Substitutions in a nanobody against aspartate 1-decarboxylase

The target was aspartate 1-decarboxylase from Fibrobacterota.

Target sequence: MTRRFLSAKLRDIVVTGAFIDYEGSITLDENYLEQTGILPFEEVHVLNVDTGTRFVTYAIKGKRGSGAVELNGPAAHLGKPGDRIMVLTYAYLTAEDIPHHKPRIVSILPK

Starting nanobody, numbered sequentially along the chain like the target: QVQLQESGGGLVQAGGSLRLSCTASGRTSILAQMGWFRQAPGKDREFVAAIYLYTGNTDNAGSVKGRFTISRDNAKNTVYLQMNSLKPEDTAVYYCAAARRADDYDEDDYDYWGQGTQVTVSS

Predicted complex (target, then binder):
């Protein structure tokens, strides 16, 4: 039996761009992907703190150190530069895995 | 929709210094990065330095590392290129460029370009 658990949470990030003419995705600075363990093309849930919306897309690799948080294609309708968002992934865990599971929760906003 | 204006070019002797400025006007809030390129006579335009406006992170071409520094003002509308220890090989037209998307430093990734400013380094 498997149960679905939070795997990664990237919080306190701000949308840097929105580009309707790109393939539907969210572009995230490669540093953010590495810190959370989110892989390119992995399914992500995006929660927009400023609008209250939630949508599902996939992550793509953005330029390392750029701070990129870009909403592409149809996702560009669901946020704008300056919006605060969270990005989440989920994993299916067996009973064997559950006691050892630690979600990766990373906060990015500048201090 | 974004205009870039360079200043600070001129004639300088080898070993000298210059500071270039580039001021962005118009819809500057859409910009994710700014940078400098240069083109010497008979050569292709080449990357010099860039700054990501959201993070402040910078990068330089290998040929100018340790000698050139890119920076920005607090309002993020003006970027500077401090050029130290100038060599005759640095003689070129220097172009300011800006991009809406945070990407690599390829010339094709930049959406907006200045007119260029001449830097001439005499021996």

All structures and effects described here were computed, and none was confirmed by experiment.

With Tyr52Glu in CDR2 and Arg101Tyr in CDR3, the binder's predicted hold on the target loosened greatly. In the starting design, Tyr52 lay against the target's Lys63, Gly65 and Ser66. Arg101 rested on the target's Phe19, Tyr22 and Glu70, hydrogen-bonded to Tyr22 and Asn72, and formed a salt bridge with Glu70. The variant could not be placed reliably on the target. Losing an aromatic surface and a charge pair together was a plausible cause, and the starting design was kept.

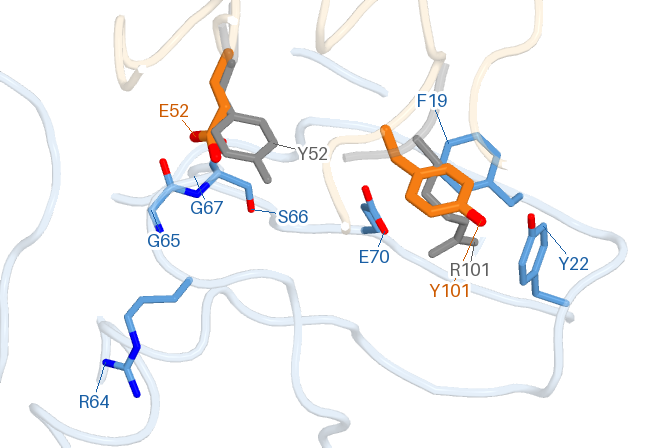
Arg101Tyr and Tyr52Glu laid onto the earlier pose near target Phe19, Tyr22, Gly65, Ser66 and Glu70, with old side chains gray, new ones orange and target residues blue. In every panel, a dashed line is a polar contact in that particular model; only those that persist from model to model count as bonds in the text.

For the variant with Asn57Arg in CDR2 and Ala102Val in CDR3, predicted affinity fell far below that of the starting design. Asn57 had hydrogen-bonded to the backbone of the target's Gly65, and the backbone of Ala102 to the target's Glu70. Such bonds depend on close, well-aligned approach, which larger side chains might have disturbed. With no trustworthy model of the complex, neither substitution could be singled out.

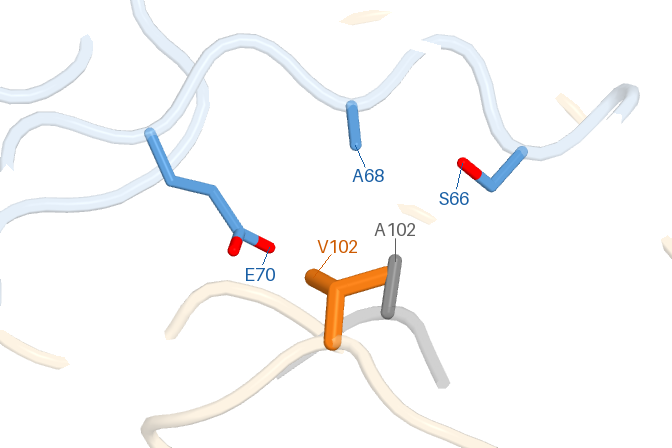
Ala102Val beside target Ser66, Ala68 and Glu70.

For Ser29Phe in CDR1 together with Asp103Gly in CDR3, the predicted binding outlook was positive. Position 29 made no lasting contact with the target before or after, and position 103 only grazed the target's Lys63 in both forms, so the contacts did not explain the gain. Glycine can adopt backbone angles that other residues cannot and may have eased the CDR3 loop, although its share was not isolated. Both substitutions were carried forward.

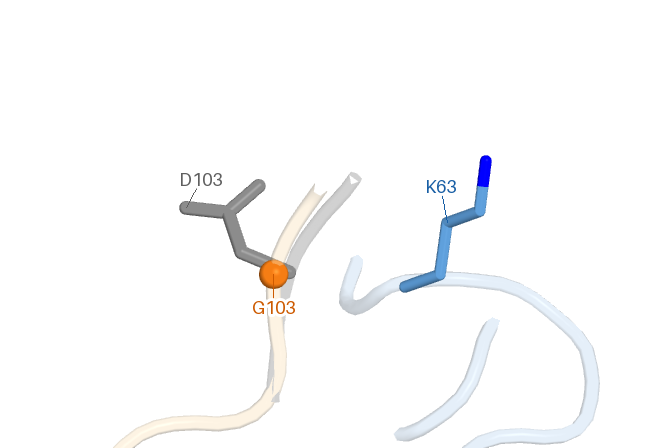
Asp103Gly beside target Lys63.

The next change was Arg100Thr with Arg101Val, and the predicted hold was far looser than in the best design so far. Both of these CDR3 arginines had leaned on the target's Phe19, and Arg101 had also bonded to Glu70 and Asn72. No dependable pose emerged. Threonine and valine are short, branched and uncharged, so they probably could neither cover the aromatic ring as well nor replace the salt bridge.

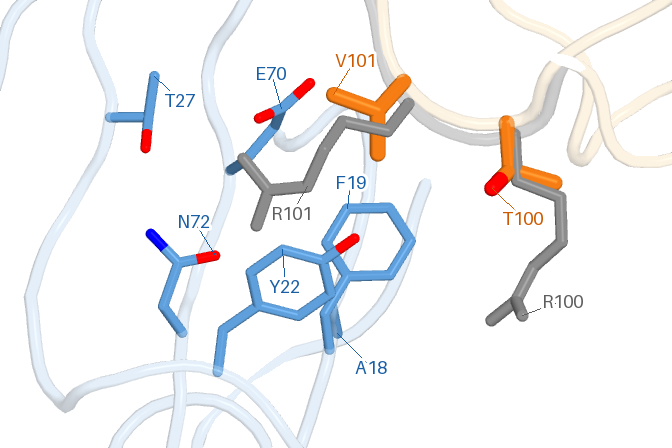
Arg100Thr and Arg101Val laid onto the earlier pose near target Phe19, Tyr22, Glu70 and Asn72.

With Arg101Glu and Tyr105His, both in CDR3, the modelled hold loosened sharply. Tyr105 had only brushed the target's Lys63, whereas Arg101 had been the partner of the target's Glu70. A glutamate there would face another carboxylate, turning attraction into repulsion. That was the likelier cause, but the variant's position on the target was uncertain and the histidine may have contributed.

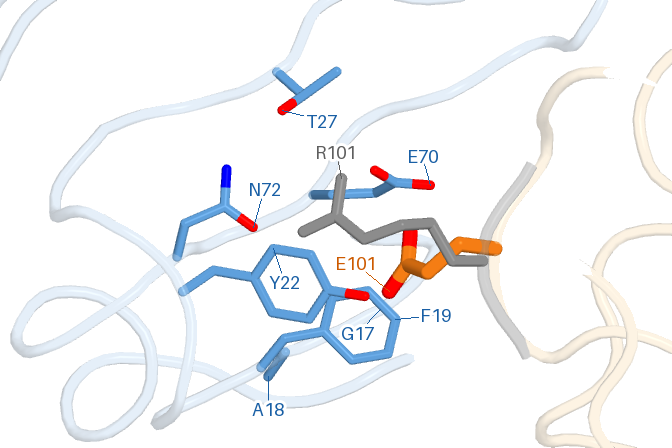
Arg101Glu laid onto the earlier pose near target Phe19, Tyr22, Glu70 and Asn72.

For the Arg100Tyr and Ala102Val variant, expected affinity fell relative to the best design so far. Tyr100 still lay against the target's Phe19. Val102 kept the backbone hydrogen bond to the target's Glu70 and added contact with Ser66 and Ala68. More contact thus did not mean a better design, and the contacts left the decline unexplained. Since valine could be accommodated here, Asn57Arg became the stronger suspect in the earlier pairing with Ala102Val.

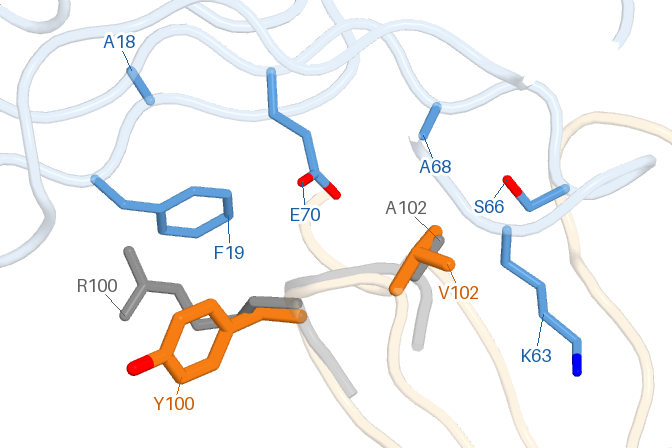
Ala102Val and Arg100Tyr near target Phe19, Ser66, Ala68 and Glu70.

Tyr105Phe alone had a favorable predicted binding outlook. Removing the hydroxyl ended this residue's faint contact with the target's Lys63. That lysine also lost contact with the binder's Tyr52, while the binder's Asp104, already its salt-bridge partner, now nestled against it. The gain may therefore have been indirect, coming from a better-seated charge pair. Phe105 joined the best design so far.

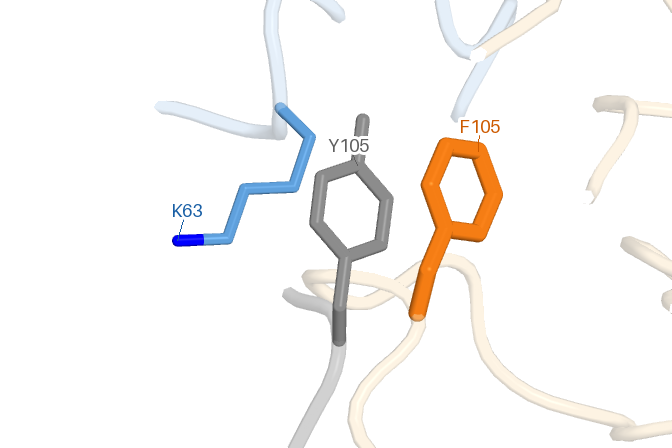
Tyr105Phe beside target Lys63.

The change of Ala102His with Asp104Tyr left the predicted hold much looser. Ala102 had supplied the backbone hydrogen bond to the target's Glu70, and Asp104 the salt bridge to Lys63. The variant had no credible placement. Tyrosine cannot form that salt bridge, and a histidine ring may have been too large where the backbone came so close to the target, but the two effects could not be separated.

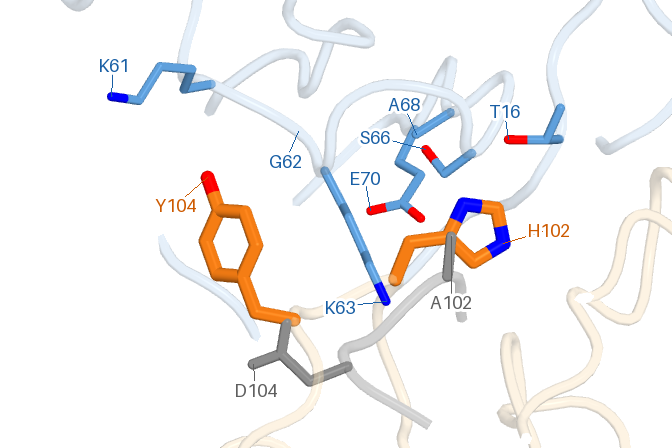
Ala102His and Asp104Tyr near target Lys63, Ser66, Ala68 and Glu70.

With Arg101Gly alone, the predicted hold loosened greatly. The salt bridge to the target's Glu70, the hydrogen bonds to Tyr22 and Asn72 and the close packing all disappeared, leaving only glancing contact with Phe19 and Glu70. This variant isolated the value of position 101. Arginine likely suited the site because its long chain and flat guanidinium group could lie against aromatic rings while offering a positive charge and hydrogen-bond donors.

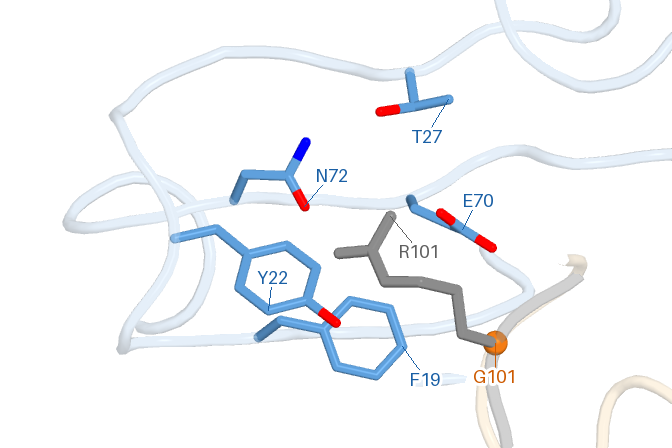
Arg101Gly near target Phe19, Tyr22, Glu70 and Asn72.

For the Tyr52Phe variant, computed affinity fell below that of the best design so far. Phe52 kept the contacts with the target's Gly65 and Ser66 and also reached Lys63. However, the binder's Asp104 no longer packed against Lys63, and its Thr55 no longer packed against Gly65. The tyrosine hydroxyl had no hydrogen bond of its own to the target, so it may have helped by positioning the ring and its neighbors.

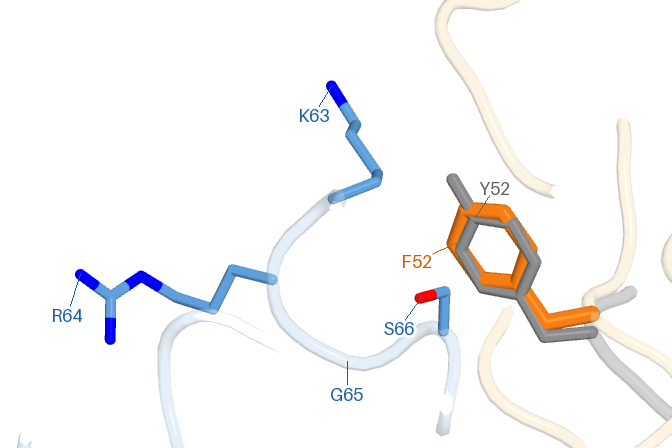
Tyr52Phe beside target Lys63, Arg64, Gly65 and Ser66.

For Met34Val in CDR1 with Gly56Arg in CDR2, the predicted binding outlook was positive. Neither position touched the target consistently, before or after, so the contacts offered no explanation. Residue 34 usually points into the core of a nanobody, and residue 56 sat between Thr55 and Asn57, both bonded to the backbone of the target's Gly65. Either substitution might have adjusted how the loops were presented. Both were carried forward.

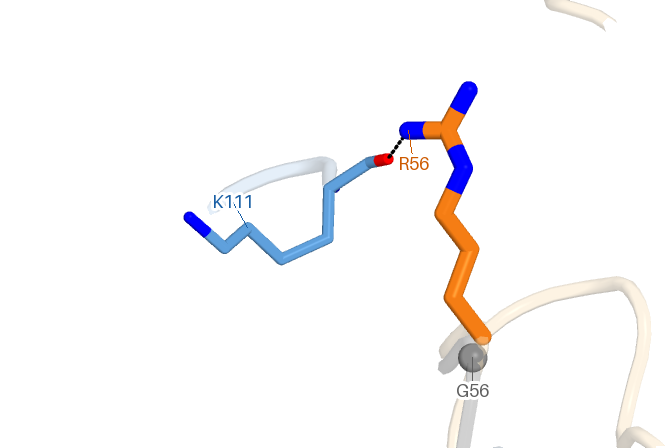
Gly56Arg with target Lys111.

Next came Tyr54Phe in CDR2 with Gly103Asp in CDR3, and the expected hold was looser. Phe54 rested on the target's Thr16 just as tyrosine had, and the restored Asp103 again only skimmed Lys63. The contacts did not account for the loss. It agreed with the idea that glycine helped at position 103, although the missing hydroxyl at position 54 could also have been responsible.

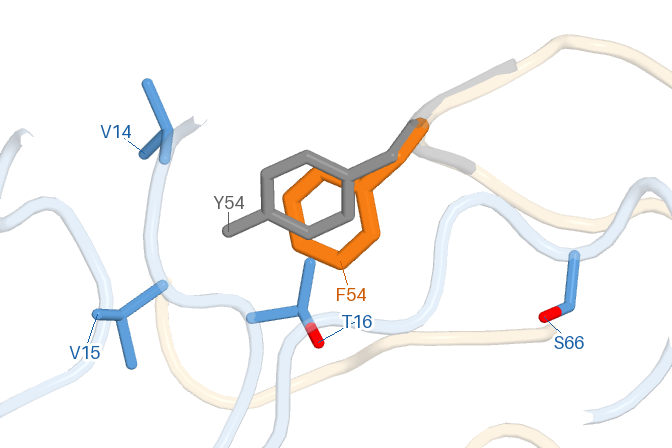
Tyr54Phe beside target Val14, Val15, Thr16 and Ser66.

With Ile30Phe in CDR1 and Arg101His, the predicted hold loosened. Ile30 had lightly touched the target's Thr16 and Pro81, and Phe30 settled against Pro81. His101 kept contact with the target's Phe19 and hydrogen-bonded to Glu70, but lost the salt bridge and the contacts with Tyr22 and Asn72. Histidine is shorter than arginine and mostly neutral, so it probably filled the site only in part, and the new CDR1 contact did not make up the difference.

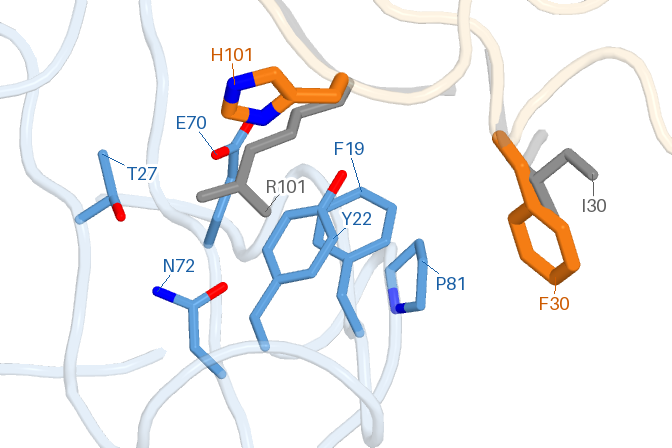
Arg101His and Ile30Phe near target Phe19, Tyr22, Glu70, Asn72 and Pro81.

For the Ile30Met and Arg100Val variant, predicted affinity dropped relative to the best design so far. Met30 lost even the light contact with the target's Thr16 and Pro81, while Val100 still met Phe19. Either substitution could have caused the drop. As with tyrosine at position 100, keeping some contact with Phe19 did not ensure that the variant matched the design with arginine.

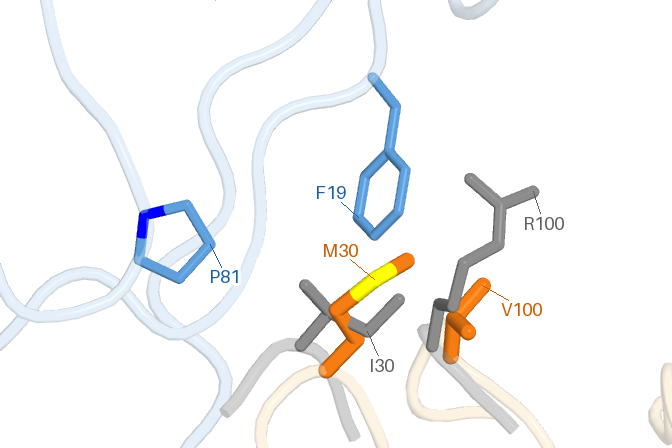
Arg100Val and Ile30Met near target Phe19 and Pro81.

Ile30His with Arg101Met had a roughly neutral predicted binding outlook. His30 lay against the target's Pro81. Met101 preserved the packing against Phe19 and Tyr22, as a long, flexible side chain can, but made no bond to Glu70 or Asn72. A gain at one site may have offset a loss at the other. The variant did not replace the best design so far.

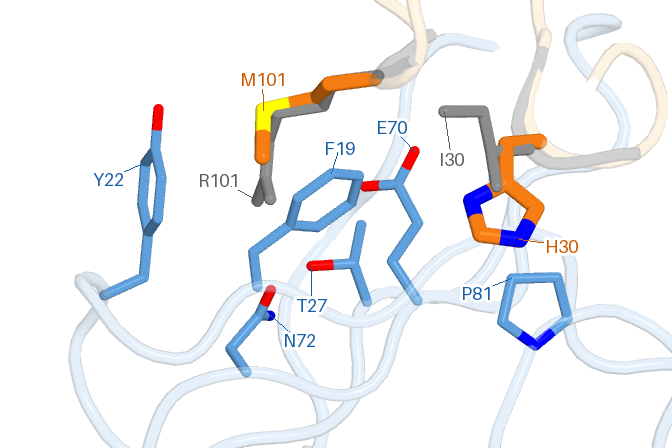
Arg101Met and Ile30His near target Phe19, Tyr22, Glu70, Asn72 and Pro81.

When the change was Arg101Met alone, the predicted hold was looser. Methionine again covered the target's Phe19 and Tyr22 without the polar bonds. The loss was smaller than with glycine, suggesting that both packing and polar bonding mattered at this position. The only difference from the preceding variant was at position 30, so His30 had evidently compensated there, perhaps by laying its ring against the target's Pro81. It was never tried alongside Arg101.

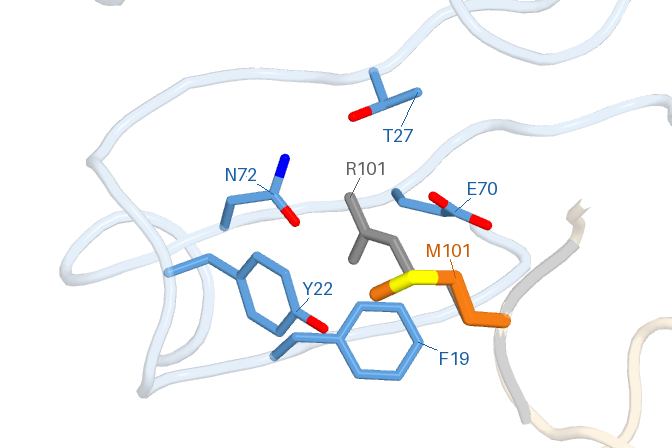
Arg101Met near target Phe19, Tyr22, Glu70 and Asn72.

With Tyr52Gln and Asn57Leu, both in CDR2, the computed hold weakened drastically. Tyr52 had covered the target's Gly65 and Ser66, and Asn57 had lain against Gly65 and hydrogen-bonded to its backbone. The variant's pose was too uncertain to interpret. Glutamine lacks a ring and a leucine side chain cannot hydrogen-bond, so the pair probably removed both kinds of grip on this target loop.

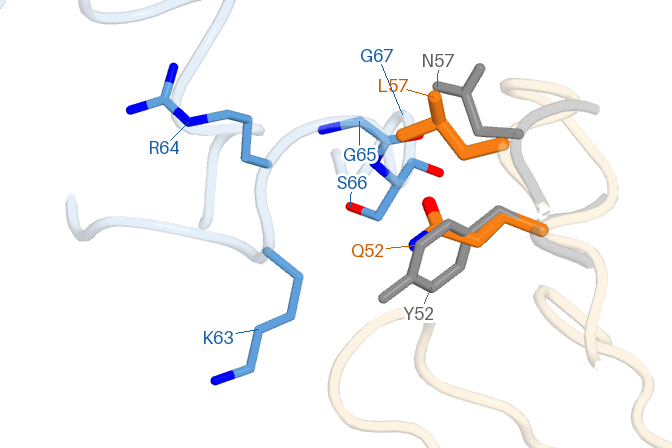
Tyr52Gln and Asn57Leu laid onto the earlier pose near target Lys63, Arg64, Gly65, Ser66 and Gly67.

For the Ile30Leu and Gly103Phe variant, predicted affinity fell. Leu30 gave up the faint contact with the target's Thr16 and Pro81, and Phe103, despite its size, still only grazed Lys63. These small differences did not settle the cause, though the result again fitted a preference for glycine at position 103.

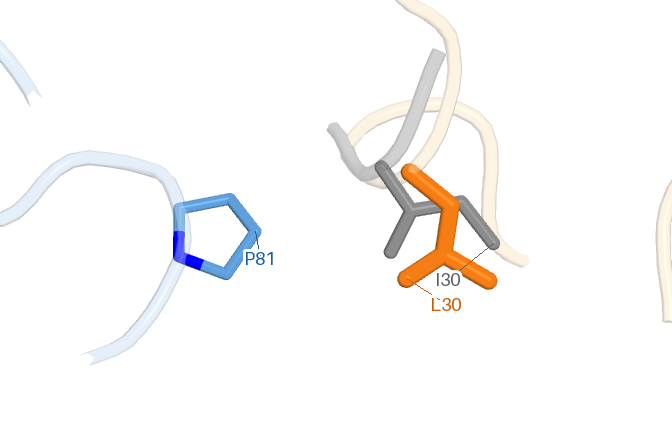
Ile30Leu near target Pro81.

The best design overall carried Ser29Phe, Met34Val, Gly56Arg, Asp103Gly and Tyr105Phe. Its interface was modelled with confidence, and it was predicted to bind far better than the starting nanobody.

Final sequence: QVQLQESGGGLVQAGGSLRLSCTASGRTFILAQVGWFRQAPGKDREFVAAIYLYTRNTDNAGSVKGRFTISRDNAKNTVYLQMNSLKPEDTAVYYCAAARRAGDFDEDDYDYWGQGTQVTVSS

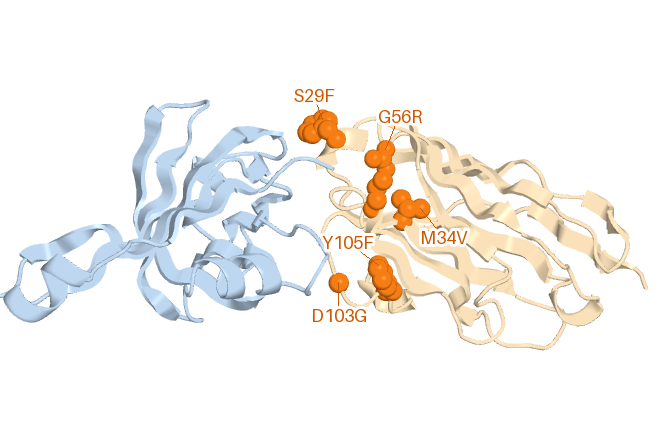
The final complex, with the target pale blue, the binder pale orange and the side chains that differ from the start as orange spheres.

The predictions favored a CDR3 anchored by Arg101, lying against the target's Phe19 and Tyr22, paired with Glu70 and hydrogen-bonded to Asn72. Around it they favored Arg100 against Phe19, a small Ala102 whose backbone bonded to Glu70, and an acidic Asp104 paired with Lys63. In CDR2, they favored Tyr52 over the target's Gly65 and Ser66, Tyr54 against Thr16, and the short polar Thr55 and Asn57 bonded to the backbone of Gly65. The evidence was most direct for Arg101 and Tyr52, since the others were changed only in pairs or, for Thr55, not at all.

The predictions argued against shortening, neutralizing or reversing the charge of residue 101 and against removing the hydroxyl of Tyr52. Less directly, they argued against bulk at positions 102 and 103 and against giving up the polar bonds of Asn57 and Asp104. The favored substitutions all lay at positions with little or no target contact, and a histidine at position 30 facing the target's Pro81 remained a possible further gain. In these models, the target was best served by keeping the central contacts and adjusting the residues around them.